User: The target is the plasmid stabilization system protein from Methanomicrobiales.

Target sequence: MYTVQLTRRAEKDLLDLPKKDARRIRAALNELAAEQNPQSCVKKLKGHEQVPLFSLGIGTYRAILTIENGIFVIFVITIDHRGPVYRNV

Starting nanobody: QVQLQESGGGLVQPGGSLRLSCAASGFTVYDDFMNWVRQAPEKGLEWVSAILGGDNHKYYKDSVKGRFTVSRDNAKNTLYLQMNSLKPEDAAQYYCAKLEYRHGELYYYRGQGTQVTVSS

All structures and outcomes here are computed predictions, with no binding measured.

In the binder, H57 in CDR2 rests against target F75, and E100 in CDR3 grazes target R9. Is the H57Y+E100R mutant worse at binding than the starting design?

Model: Yes, it is predicted to be worse, so the start remains the incumbent. No reliable pose emerges, leaving no contacts to show which mutation is responsible.

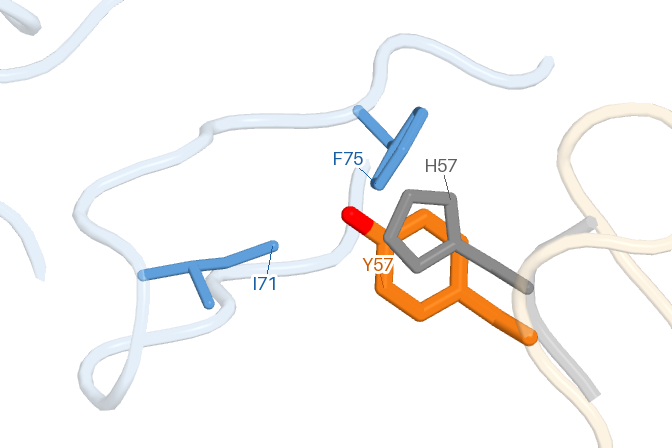
H57Y with target I71 and F75, showing the old side chain in gray, the new one in orange and target residues in blue. The close-ups each come from a single predicted structure, whose polar contacts are dashed; the text counts only contacts that most of the models share.

User: Binder G53 in CDR2 just brushes target T7. Report the expected outcome of G53S.

Model: Binding is likely comparable, and the incumbent stays. Serine hydrogen-bonds to the backbone of target R8, but binder F33 and H57 lose target V51 and F75, respectively, perhaps cancelling the gain.

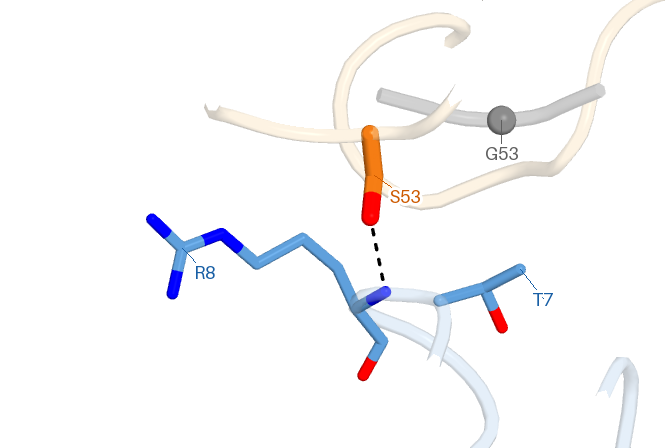
G53S with target T7 and R8.

User: Binder F33 in CDR1 lies against target H48, V51, L53 and I77, while E105 in CDR3 has no lasting contact. Would F33Y+E105R outcompete the incumbent?

Model: Yes, it is predicted to win by a wide margin and becomes the incumbent. The pose shifts: Y33 meets target T66, F75 and I77, and binder framework W47 trades target Q50 and V51 for E68, I71 and F75. R105 makes no stable contact, so better aromatic packing on the target's strands is a plausible cause, though the two mutations' effects cannot be separated.

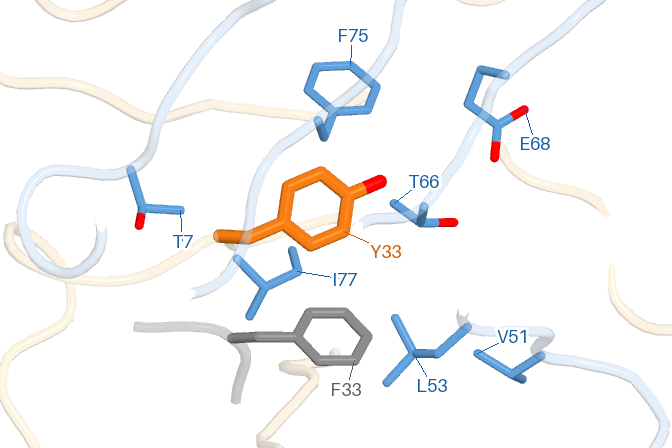
F33Y with target V51, L53, T66, F75 and I77.

User: Binder Y59 in CDR2 now hydrogen-bonds to target Q5 and covers I71, V73 and F75. Y108 in CDR3 touches target H48 and V51. Does Y59V+Y108F improve binding?

Model: No, it is a large predicted regression. In a different pose, V59 has no lasting partner and F108 meets target I71. Valine may be too short to cover the hydrophobic patch, though losing the Y108 hydroxyl could also matter.

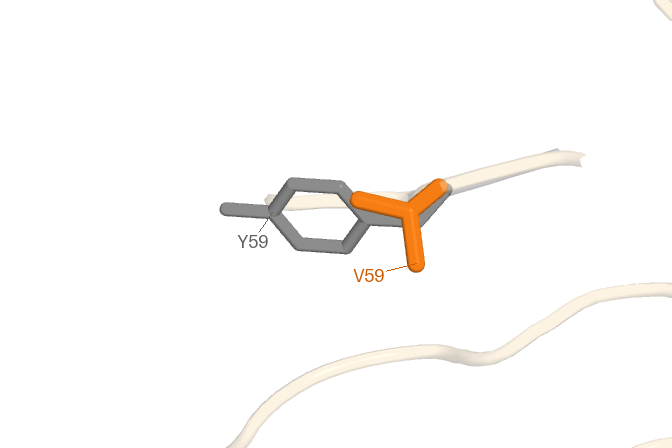
Y59V, with the old binder laid onto the new pose and no target residue close enough to draw.

User: Binder D32 in CDR1 forms a salt bridge with target R9. Does D32W retain less affinity than the incumbent?

Model: Yes, it is predicted to retain less. Tryptophan lies against R9, but that packing apparently fails to replace the charge pairing.

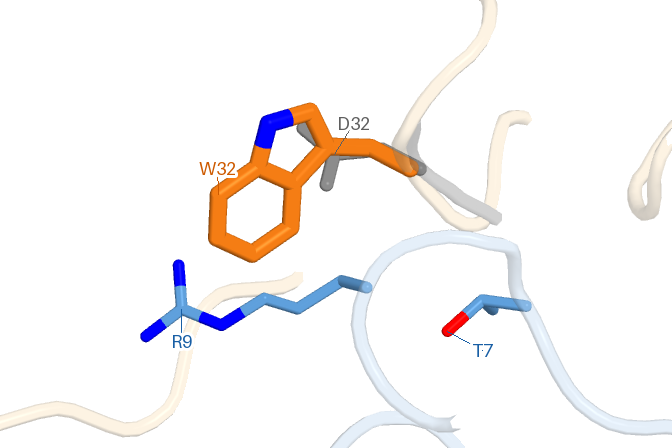
D32W with target T7 and R9.

User: Binder L52 in CDR2 nestles against target Q5, T7 and F75. What would you anticipate from L52N?

Model: A decline in predicted binding. The nanobody adopts another pose, with N52 hydrogen-bonded to target E11. A polar amide probably suits the surface beside target F75 less well than a nonpolar side chain.

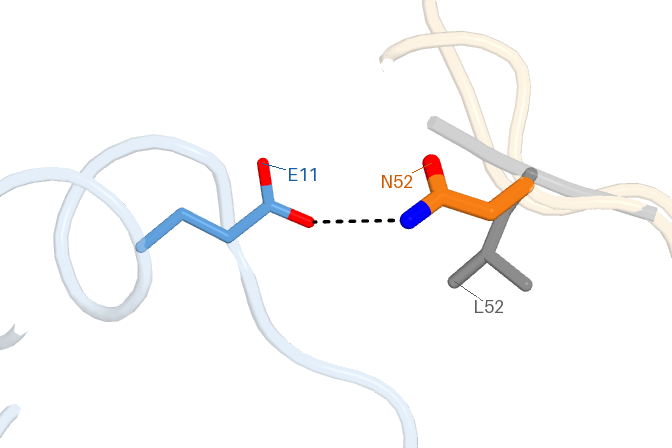
L52N with target E11, the old binder laid onto the new pose.

User: Binder L106 in CDR3 contacts target G47 and L53, and Y59 spans target Q5, I71, V73 and F75. Is Y59I+L106V worse at binding than the incumbent?

Model: Yes, it is modelled as far worse. The pose shifts, leaving I59 on target E68 and pulling binder Y33 off target T66 and F75. V106 touches target L45 and L53 and forms a backbone hydrogen bond with K46. These gains seemingly cannot repay the lost aromatic packing, though either mutation could drive the shift.

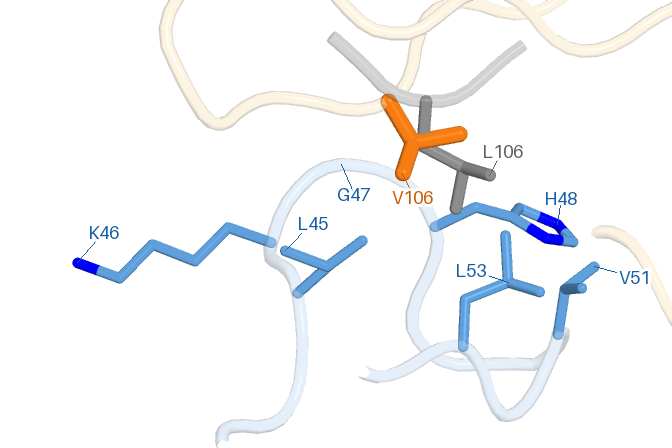
L106V with target L45, K46, G47 and L53.

User: Binder Y33 sits on target T66, F75 and I77. Report the expected outcome of Y33E.

Model: Binding is likely much impaired relative to the incumbent, and no pose is trustworthy. Glutamate removes the ring and brings charge to a largely nonpolar patch near target E68, both plausible penalties.

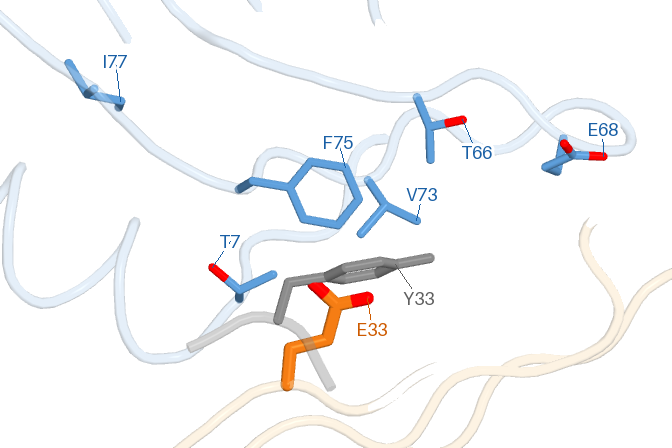
Y33E with target T66, E68, F75 and I77.

User: Binder Y101 in CDR3 leans on target L45, I64 and D80. Would Y101A outcompete the incumbent?

Model: No, it is expected to lose heavily. Alanine only skims target T78, and the shifted pose brings binder K98 near the similarly positive target R9. Binder W47 and L52 also lose contacts, suggesting that the large ring helps position the whole nanobody.

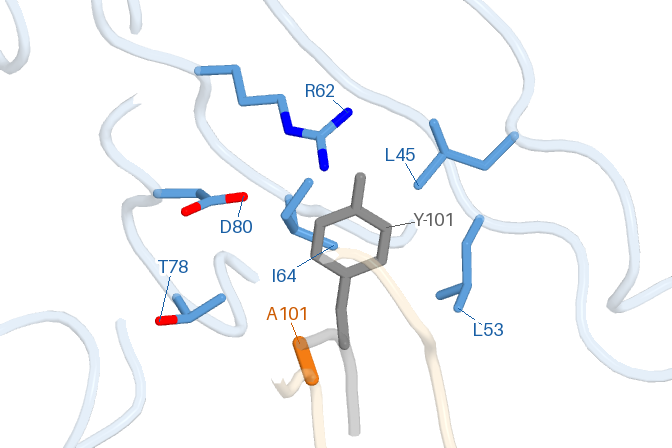
Y101A with target L45, I64, T78 and D80.

User: Binder H57 now touches target Q5, and Y108 lies against target H48 and V51. Does H57Y+Y108F represent an improvement?

Model: No, predicted binding regresses sharply. Without a dependable pose, contacts cannot explain why. Each mutation has appeared in another losing pair, but neither is isolated.

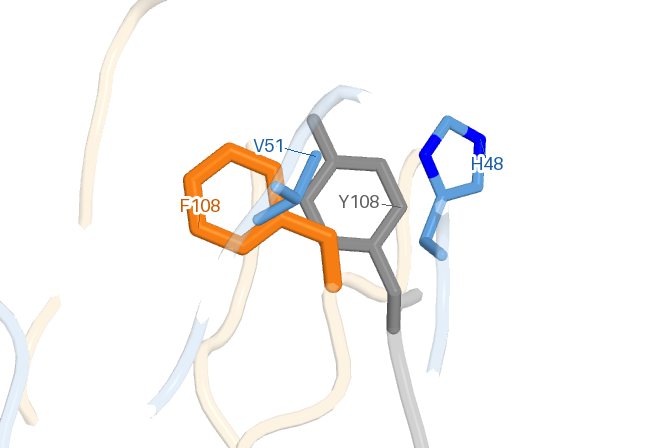
Y108F with target H48 and V51, the mutant laid onto the incumbent's pose.

User: Binder H57 and Y59 both contact target Q5, with Y59 also reaching target I71, V73 and F75. Does H57T+Y59D retain less affinity than the incumbent?

Model: Yes, far less is predicted, and its placement is uncertain. Aspartate is probably a poor match for that hydrophobic patch, although H57T may share the blame.

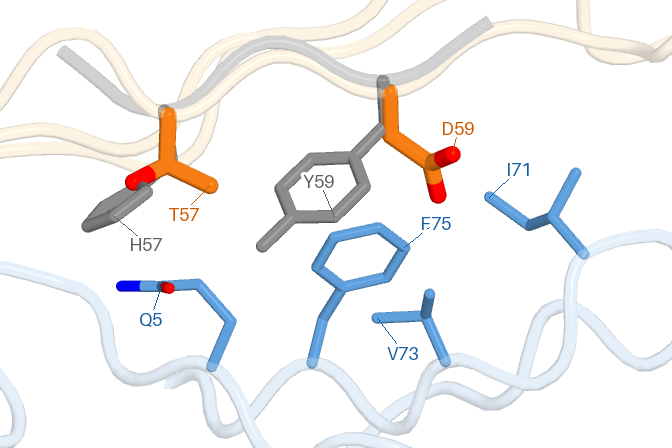
H57T+Y59D with target Q5, I71, V73 and F75, the mutant laid onto the incumbent's pose.

User: Binder G54 in CDR2 scarcely reaches target R8, while Y33 covers target T66, F75 and I77. What would you anticipate from Y33F+G54V?

Model: A steep decline in computed binding. F33 keeps the same partners and V54 presses on target R8, while binder W47 loses target F75. The missing hydroxyl could matter, or valine could strain a loop that needs glycine's flexibility. The contacts do not settle it.

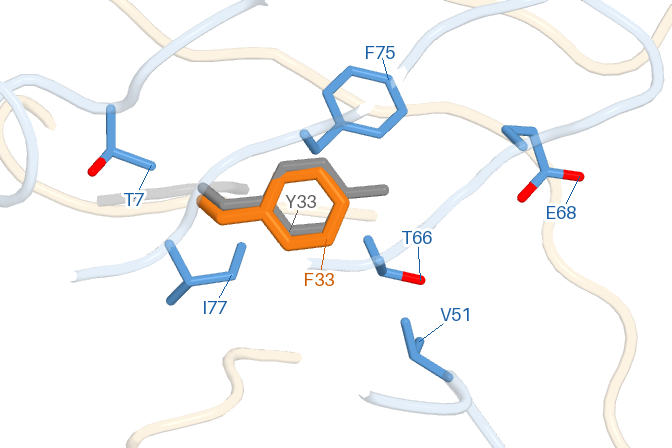
Y33F with target T66, E68, F75 and I77.

User: Binder L52 contacts target Q5, T7 and F75. Is L52I worse at binding than the incumbent?

Model: No, it is predicted to be better, and L52I joins F33Y+E105R in the new incumbent. Isoleucine keeps those partners and adds target L6, although binder Y101 loses target D80. Branching closer to the backbone may fit this strand more snugly while preserving nonpolar character.

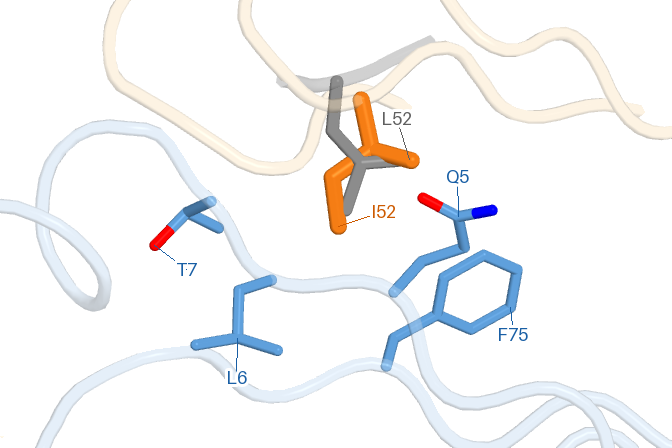
L52I with target Q5, L6, T7 and F75.

User: Binder Y33 still rests on target T66, F75 and I77. Report the expected outcome of Y33G.

Model: Binding is likely severely impaired, with no convincing pose. Removing the side chain presumably leaves a gap over the target's strands and may loosen CDR1.

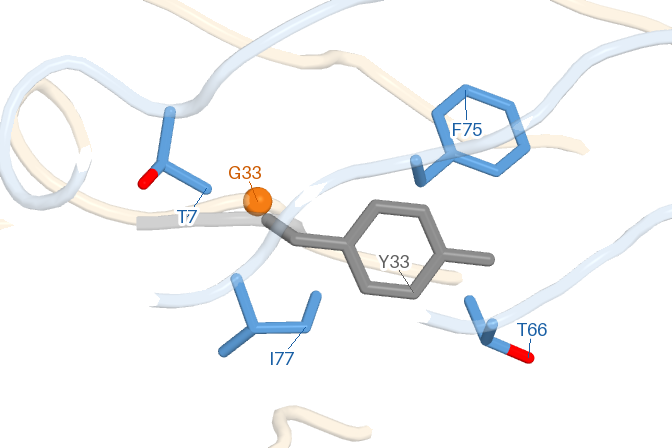
Y33G with target T7, T66, F75 and I77, the mutant laid onto the incumbent's pose.

User: Binder Y30 in CDR1 lies along target R8, and Y33 meets target T66, F75 and I77. Would Y30S+Y33F outcompete the incumbent?

Model: No, it is predicted to fall far behind. S30 hardly reaches R8, F33 keeps T66 and I77 but loses F75, and binder Y108 leaves target V51. Reduced packing at either mutated position could be responsible.

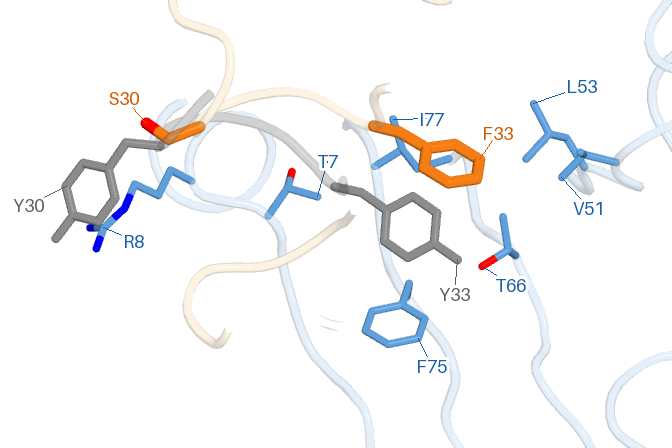
Y30S+Y33F with target R8, T66, F75 and I77.

User: Does Y33H, changing the binder ring that sits on target T66, F75 and I77, improve binding?

Model: No, the prediction is a major regression, without a reliable pose. Histidine is smaller and more polar than tyrosine, which suggests that being aromatic is not enough here.

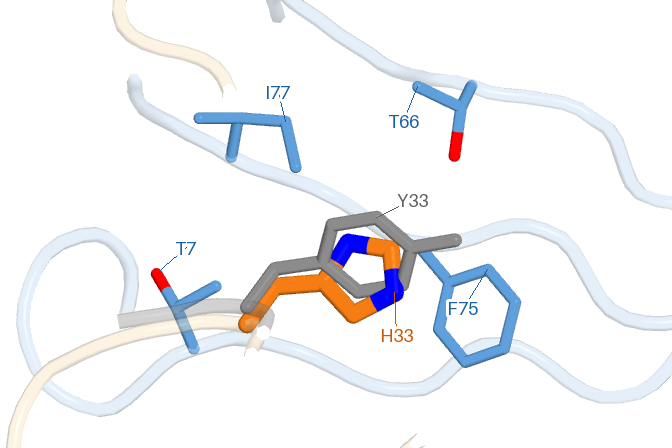
Y33H with target T7, T66, F75 and I77.

User: Binder Y30 flanks target R8. Does Y30S alone retain less affinity than the incumbent?

Model: Yes, it is expected to retain much less. S30 has no persistent contact, and neighboring D31 loses its backbone hydrogen bonds to target R8 and R9 and its salt bridge to K12. Tyrosine probably braces CDR1 against this helix. Since Y30S is so costly alone, Y30S+Y33F says little about the hydroxyl at position 33.

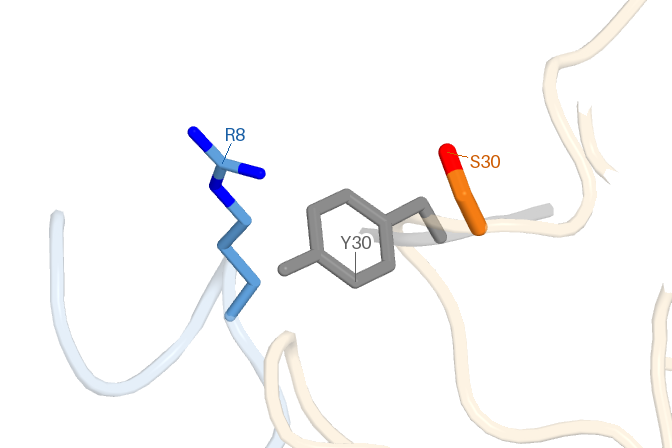
Y30S with target R8.

User: Which design is best overall, and what does this target want from a binder?

Model: The best carries F33Y+L52I+E105R. It is predicted to bind far better than the start, with moderate confidence in its interface.

Its sequence is: QVQLQESGGGLVQPGGSLRLSCAASGFTVYDDYMNWVRQAPEKGLEWVSAIIGGDNHKYYKDSVKGRFTVSRDNAKNTLYLQMNSLKPEDAAQYYCAKLEYRHGRLYYYRGQGTQVTVSS

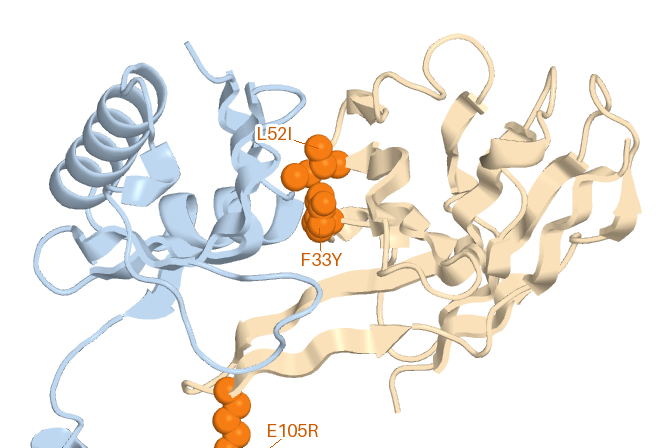
The final complex, with the target pale blue, the binder pale orange and the side chains from F33Y+L52I+E105R as orange spheres.

The predictions favor large rings and nonpolar packing across the target's strands: binder Y33 on target T66, F75 and I77, binder Y59 on target Q5, I71, V73 and F75, and binder Y101 on target L45 and I64, with a hydrogen bond to R62. At binder position 52, they prefer isoleucine to leucine, and leucine to asparagine.

Against the target's basic helix, they favor binder Y30 beside target R8 and an acidic D32 paired with target R9, while binder D31 bridges to target R8 and K12. Binder W47, L99, L106 and Y108 add packing, but their individual worth is unresolved, as is that of R105 and the Y33 hydroxyl.

The predictions argue against glutamate, glycine or histidine at binder position 33, cutting back Y30 or Y101, and trading the charge of D32 for bulk. Replacing Y59 also looks risky, though that evidence comes only from paired mutations.